Target, a BadM/Rrf2 family transcriptional regulator from Gemmobacter: MITQKMKYALKALLVLADEAARDIPEPLTIEQVARRSGTPKRFLEHILLEVRNAGVIASIRGRSGGYLLVKKPNEISLSELLRLIDGPIAPLPCLSRRAYQRCEDCVDEASCRIRKVFAEVFWSYLLIIESLTLEDMLRSDQVADQVLGA

Starting minibinder: SDFSLFRRTMIKIYARLKKKIENGDASEHQRRLAEAIEEALYLFETEHDPEEEELEEIFKEFF

All structures and effects on binding described here are computational predictions, not measurements.

## Design 1

The combined Arg16Met, Leu33Arg, Glu52Ile and Glu56Tyr change is predicted to hurt binding badly, so the starting binder remains the baseline, the design to beat. Met16, in the binder's first helix, gives up a salt bridge to the target's Asp136, and Ile52, in the third, gives up one to Arg115. Tyr56 stays against the target's Trp123. In the second helix, Arg33 pairs with the target's Glu130 but replaces a leucine that lay against Leu127. The new charge pair apparently cannot offset the losses. (Throughout, residues up to 63 are the binder's and higher numbers are the target's.)

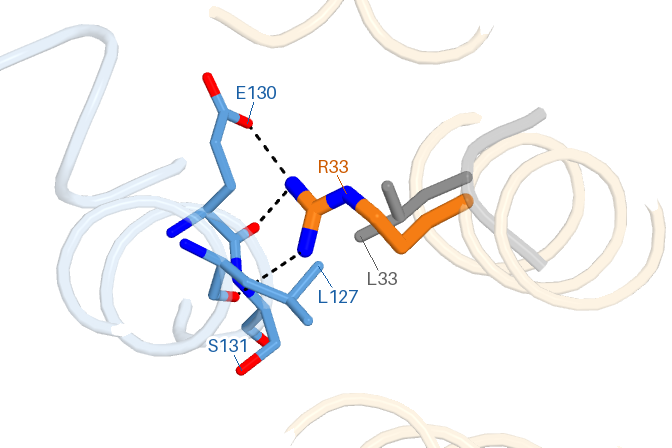
Leu33Arg beside the target's Leu127, Glu130 and Ser131, with the old side chain gray, the new one orange and target residues blue. Here and below, any dashes link polar atoms that lie close in one sampled model; the text follows the consensus of the predictions, so the two can differ.

## Design 2

Against the baseline, Phe3Ile with Glu56Val likely ties on predicted binding and is not kept. Phe3, in the opening loop, only grazes the target's Glu120, and Ile3 makes no lasting contact. Val56 still meets Trp123 and adds Arg97, suggesting that position 56 does not need its negative charge.

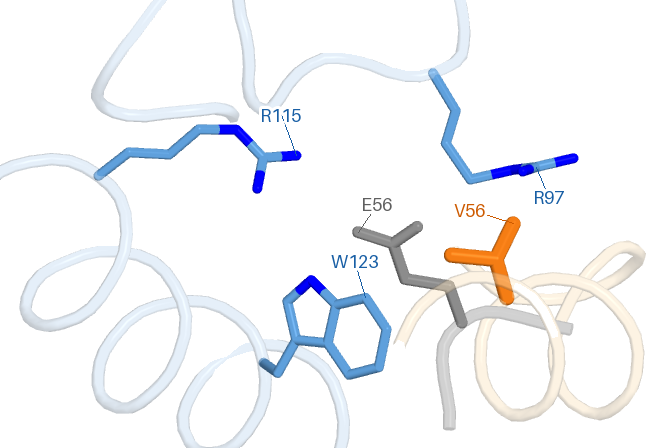
Glu56Val with the target's Arg97, Arg115 and Trp123.

## Design 3

For Arg16Lys with Leu33Arg, the predicted binding outlook is strongly negative. No reliable bound structure emerges, so only the old contacts offer clues. Lysine keeps the charge of Arg16 but has less reach toward the target's Asp136, while Arg33 again puts a charge where leucine covered the hydrophobic Leu127. Either could be responsible.

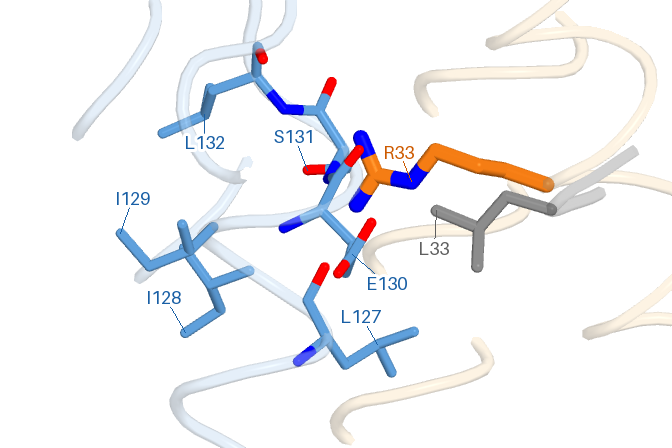
Leu33Arg laid onto the baseline pose, near the target's Leu127, Glu130 and Ser131.

## Design 4

Introducing Leu5Tyr, Ile13Glu, Leu17Val and Glu56Asp strongly disfavors predicted binding, and the binder's placement becomes uncertain. Glu13 is a plausible culprit. Ile13 nestles among the target's Leu127, Ile128, Ser131 and Val147, where a carboxylate would shed water without finding a positive partner. The other mutations may contribute too.

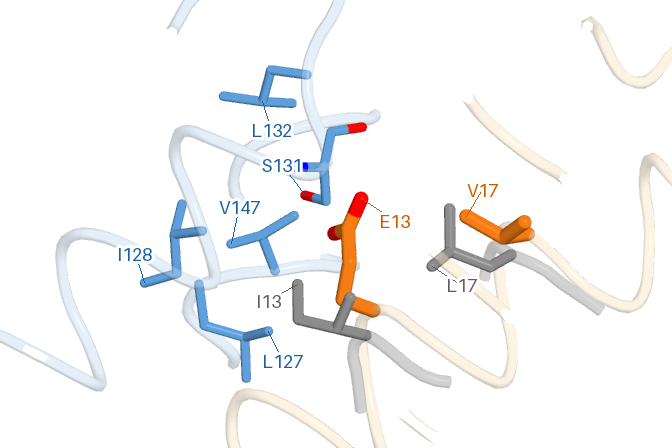
Ile13Glu and Leu17Val laid onto the baseline pose, near the target's Leu127, Ile128, Ser131 and Val147.

## Design 5

The Arg16Lys and Phe62Arg change is predicted to hurt binding. Lys16 loses the salt bridge to the target's Asp136 and the hydrogen bond to Gln146, which it now only brushes. Arg62, late in the third helix, keeps the same contacts with Arg83 and Glu130. The visible loss is thus at position 16, where preserving charge does not preserve the interactions.

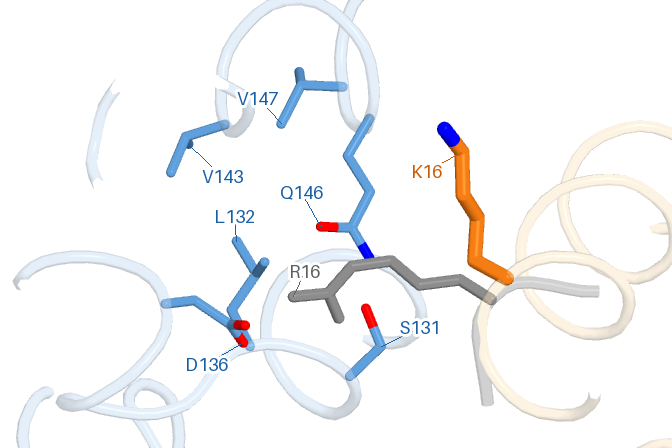
Arg16Lys with the target's Ser131, Asp136, Gln146 and Val147.

## Design 6

Against the baseline, Lys12Arg with His29Lys likely loses by a wide margin on predicted binding, giving no dependable pose. Lys12 only skims the target's tail from Gln146 to Gly149, whereas His29, in the second helix, hydrogen-bonds to Glu130. Lysine could in principle pair with that glutamate, so the old contacts do not explain the drop.

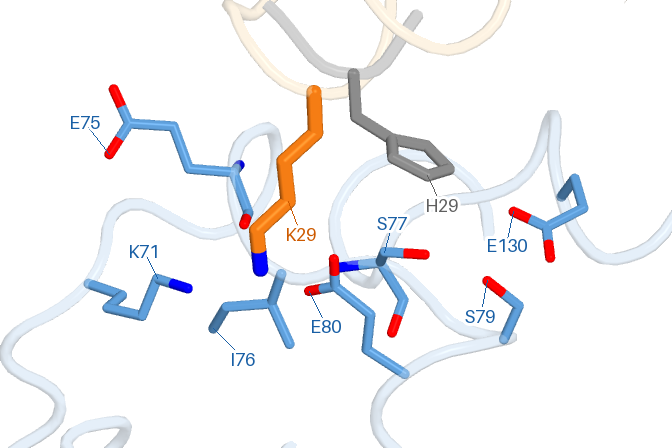
His29Lys laid onto the baseline pose, near the target's Glu75, Ser77 and Glu130.

## Design 7

With His29Phe, Glu52Asp, Glu56Lys and Phe62Asn, the computed binding outlook is very poor, and the complex cannot be placed with confidence. Phe29 cannot replace histidine's hydrogen bond to the target's Glu130, and the shorter Asp52 may fall short of Arg115. Lys56 reverses a charge beside Trp123, and Asn62 removes a ring that rested against Glu130. The blame cannot be apportioned.

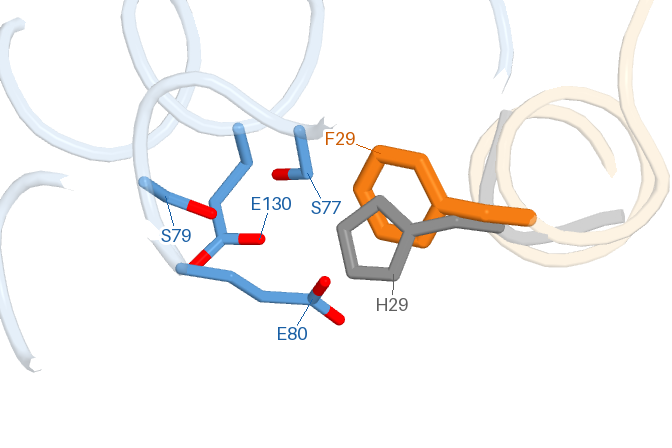
His29Phe laid onto the baseline pose, near the target's Ser77, Ser79, Glu80 and Glu130.

## Design 8

Placing Phe59Tyr and Phe62Tyr in the third helix strongly disfavors modelled binding, leaving no trustworthy pose. Each adds only a hydroxyl. Phe59 hardly reaches the target's Leu127, and Phe62 leans on Glu130. A hydroxyl buried without a partner could disturb the interface or the binder's own fold, but that is conjecture.

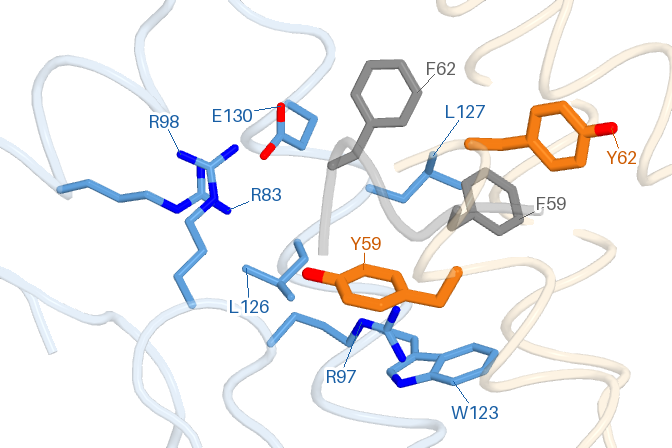
Phe59Tyr and Phe62Tyr laid onto the baseline pose, near the target's Arg83, Trp123, Leu127 and Glu130.

## Design 9

The Ile13Val and Ser27Gly change is predicted to help binding, and this design becomes the baseline. Val13 stays hydrophobic but retains only the target's Leu127 from isoleucine's wider patch. Gly27, in the loop before the second helix, remains at the fringe of Asn74 and Glu75.

The gains appear near that loop: the binder's Glu28 forms a backbone hydrogen bond to Glu75, His29 meets Ser77, and Gln30 meets Thr133. A smaller side chain or a more flexible loop may let this end settle closer, though neither mutation is tested alone.

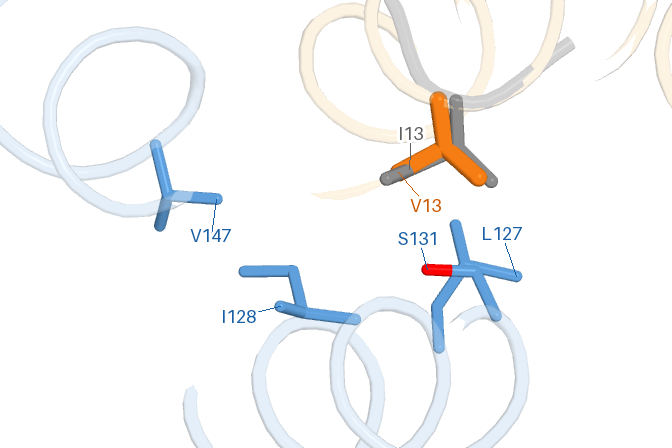
Ile13Val with the target's Leu127, Ile128, Ser131 and Val147.

## Design 10

Against the new baseline, Phe6Tyr, Leu17Phe, Glu52Asp and Phe63Leu together likely lose heavily on predicted binding, with no credible bound arrangement. Phe6 and the terminal Phe63 both lie against the target's Trp123 and Leu127. Making one more polar and the other smaller may weaken that hydrophobic cluster. Asp52 also shortens Arg115's partner, and Phe17 adds bulk near Ser131.

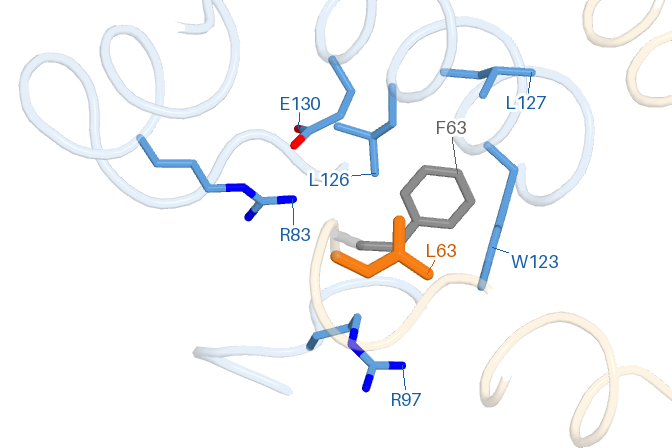
Phe63Leu with the target's Trp123, Leu126, Leu127 and Glu130.

## Design 11

For Leu5Gln with Phe59Tyr, the predicted binding outlook is sharply negative, and the pose is unresolved. Leu5 covers the target's Glu120, Val121 and Ser124, a job that polar glutamine may do less well. Tyr59 recurs from design 8, which suggests, without proving, that a hydroxyl is unwelcome there.

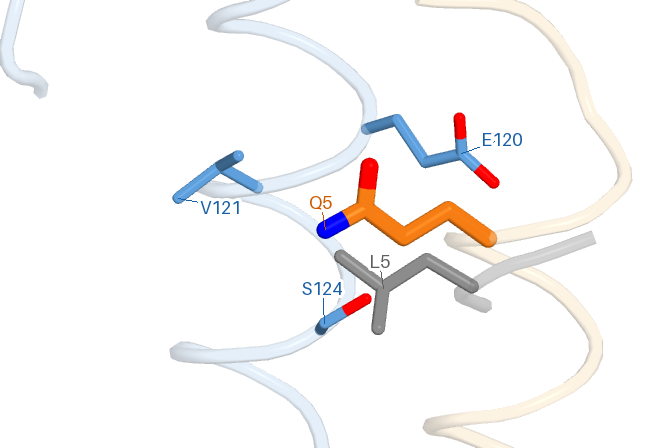
Leu5Gln laid onto the baseline pose, near the target's Glu120, Val121 and Ser124.

## Design 12

Combining Asp2Glu, Lys20Ile, Gly27Thr and Phe59Trp disfavors predicted binding. Trp59 makes fuller contact with the target's Trp123 and Leu127, and Glu2 just grazes Lys116. However, Ile20 abandons the first helix's salt bridge to Asp136. With threonine at 27, backbone hydrogen bonds from the binder's Asp25 and Glu28 to Asn74 and Glu75 also vanish. These losses seem to outweigh the larger ring's added contact.

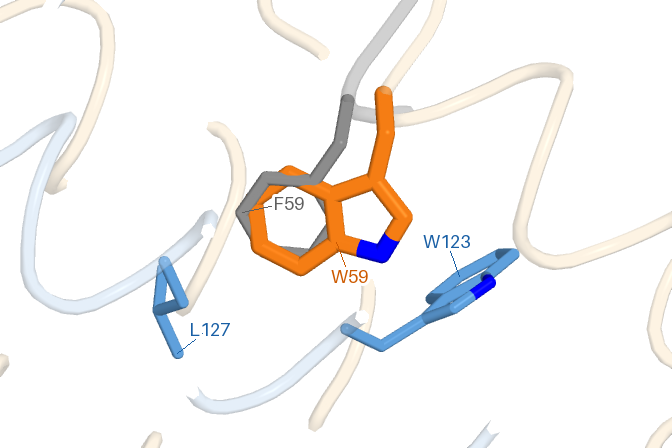
Phe59Trp with the target's Trp123 and Leu127.

## Design 13

The Gln30Tyr, Leu55His, Phe62Tyr and Phe63Val change is predicted to hurt binding severely, and no convincing complex forms. In the baseline, Gln30 hydrogen-bonds to the target's Asp136 and the Ser131 backbone, which a bulky tyrosine is unlikely to reproduce. His55 brings polarity to Trp123, and Val63 is much smaller than the ring spanning Trp123, Leu126 and Leu127. Any of these, or Tyr62, could matter.

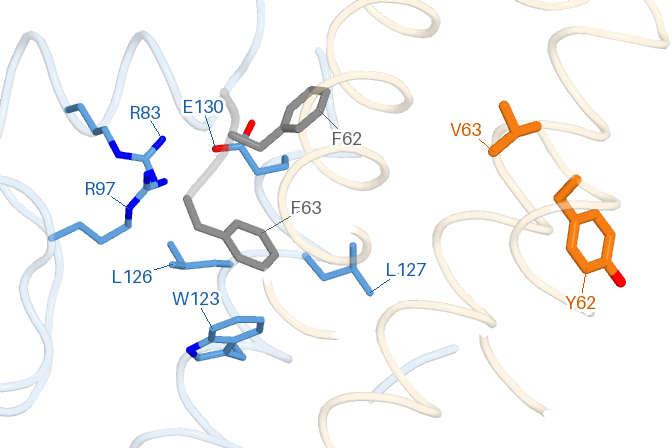
Phe63Val and Phe62Tyr laid onto the baseline pose, near the target's Trp123, Leu126, Leu127 and Glu130.

## Design 14

Against the baseline, Phe3Asn with Phe6Lys likely ties on predicted binding and is not adopted. Asn3 remains peripheral. Lys6 loses the target's Ser124 and Leu127, but keeps Trp123 and forms a salt bridge with Glu120. The binder's Ser4 and Leu5 lose backbone hydrogen bonds to Glu120, while Thr9 gains a hydrogen bond to Ser124. The exchange appears even, so position 6 need not be aromatic.

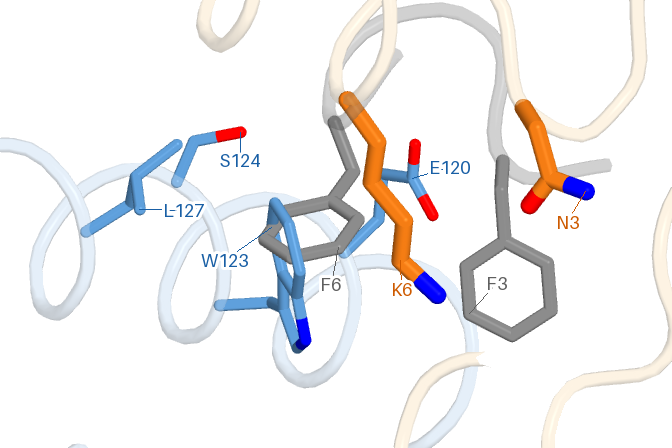
Phe6Lys and Phe3Asn with the target's Glu120, Trp123, Ser124 and Leu127.

## Design 15

For Arg16Phe, Asp25Thr, Glu28Ser and Glu56Met, the predicted binding outlook is positive, and all are carried into a new baseline. Phe16 gives up the salt bridge to the target's Asp136 but spreads across Ser131, Leu132, Gln146 and Val147. A broad ring may cover this partly hydrophobic patch better than the methionine or lysine tried earlier, while the binder's Lys20 still pairs with Asp136.

Thr25 keeps the backbone hydrogen bond to Asn74, and Ser28 adds a side-chain hydrogen bond to Glu75. Removing acidic residues near that glutamate may also ease repulsion. Met56 offers Trp123 a nonpolar neighbor. The credit belongs to the set.

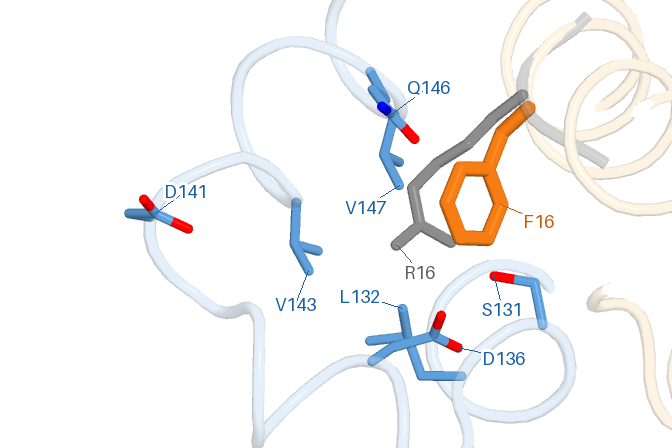
Arg16Phe with the target's Ser131, Leu132, Asp136, Gln146 and Val147.

## Design 16

Adding Asp2Asn and His29Lys has a roughly neutral influence on predicted binding, so the baseline stands. Neither residue at position 2 holds a steady contact. Lys29 trades histidine's hydrogen bonds to the target's Glu130 and contact with Ser77 for a salt bridge to Glu130. Lysine is therefore tolerable here, hinting that design 6 suffered from Arg12 or its different background.

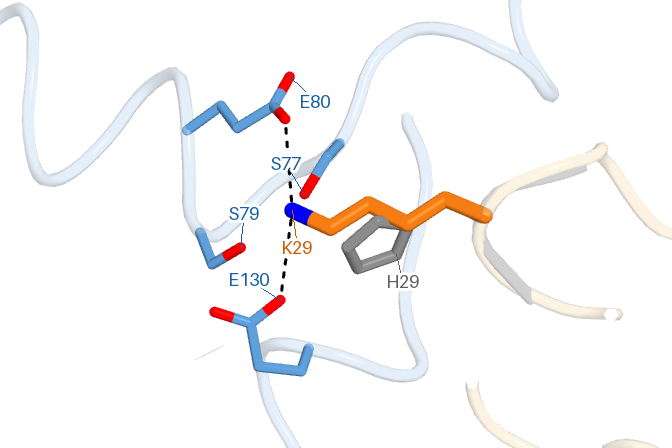
His29Lys with the target's Ser77, Ser79, Glu80 and Glu130.

## Design 17

The Asp2Asn and Phe3Tyr change is predicted to be about neutral for binding and is not retained. Asn2 again stays clear of the target. Phe3 now rests against Trp123, and Tyr3 does the same, with no hydrogen bond to the target from its hydroxyl.

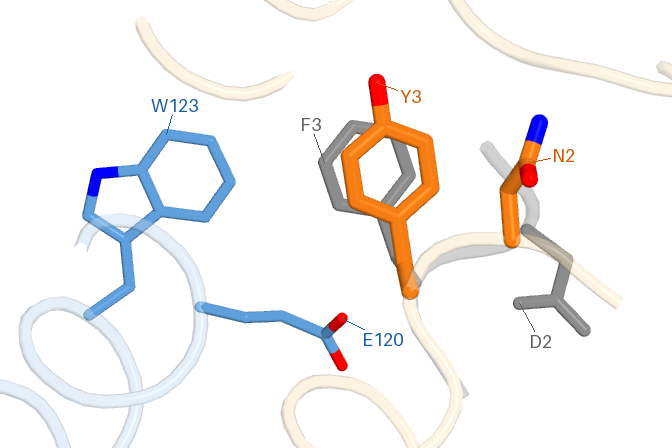
Phe3Tyr and Asp2Asn with the target's Glu120 and Trp123.

## Design 18

Against the baseline, Leu5Gln, Phe16Tyr, Lys20Arg and Leu33Arg together likely lose on predicted binding. New polar contacts appear: Tyr16 hydrogen-bonds to the target's Asp136, Arg20 pairs with Glu135 as well as Asp136, and Arg33 pairs with Glu130. Yet Gln5 leaves Val121 and Ser124, Tyr16 leaves Ser131 and Leu132, and the binder's His29 loses its hydrogen bonds to Glu130. Arg20 also lies near the like-charged Arg139. The added polar pairs seem not to repay the lost fit.

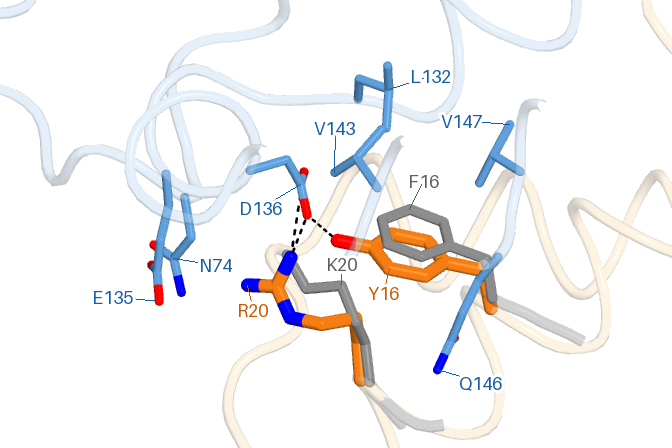
Phe16Tyr and Lys20Arg with the target's Leu132, Glu135, Asp136, Gln146 and Val147.

## Design 19

With Val13Ile, Phe16Tyr, Leu17Tyr and Gly27Gln, the computed binding outlook is strongly negative. Ile13 reaches the target's Ser131, Tyr17 hydrogen-bonds to its backbone, and Gln27 touches Asn74. But Tyr16 again leaves Leu132, the binder's Lys20 loses its salt bridge to Asp136, and Thr25 and Ser28 lose their backbone hydrogen bonds to Asn74 and Glu75. Every mutation adds bulk, which may push this end of the binder out of position.

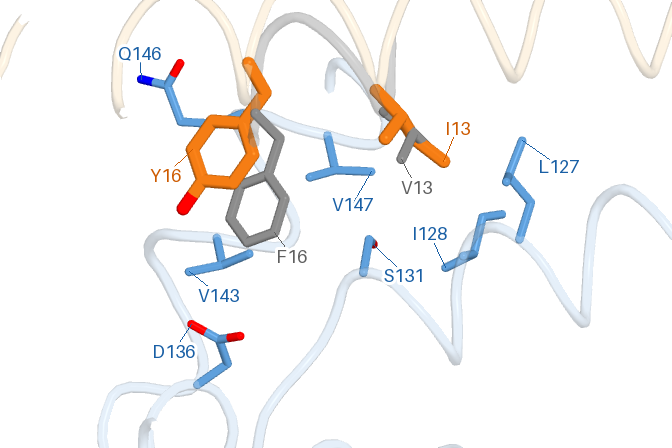
Phe16Tyr and Val13Ile with the target's Leu127, Ile128, Ser131, Val143, Gln146 and Val147.

## What the predictions favor

Design 15 is the best overall, with a confidently modelled interface and far better predicted binding than the start. It carries Ile13Val, Arg16Phe, Asp25Thr, Ser27Gly, Glu28Ser and Glu56Met.

Final sequence: SDFSLFRRTMIKVYAFLKKKIENGTAGSHQRRLAEAIEEALYLFETEHDPEEEELMEIFKEFF

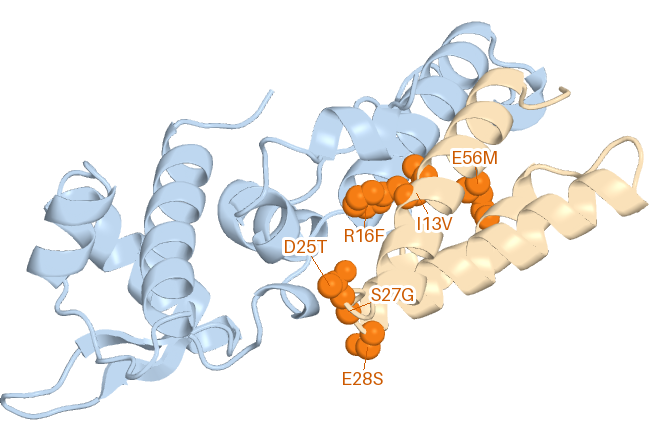
The final complex, with the target pale blue, the binder pale orange and side chains that differ from the start as orange spheres.

The predictions favor hydrophobic cover for the target helix bearing Val121, Trp123, Leu126, Leu127 and Ile128. The binder supplies it through Leu5, Phe6, Thr9, Met10, a compact Val13, Ile37, Met56 and Phe63, with Phe16 extending it to Leu132 and Val147.

Around that core, they favor well-placed polar partners: Lys20 and Gln30 for the target's Asp136, histidine or lysine at 29 for Glu130, Glu52 for Arg115, and backbone hydrogen bonds to Glu120. Small residues at 25, 27 and 28 appear to suit the approach to Asn74 and Glu75. Positions 2 and 3 tolerate variety, and lysine can serve at 6.

Mutations to avoid, with the caveat that each was tried only in combination, are a charge at 13, arginine at 33, glutamine at 5, lysine or tyrosine at 16, larger residues in place of Gly27, and replacements for the phenylalanines at 59, 62 and 63. An extra salt bridge or hydrogen bond is not expected to help if it displaces a good fit.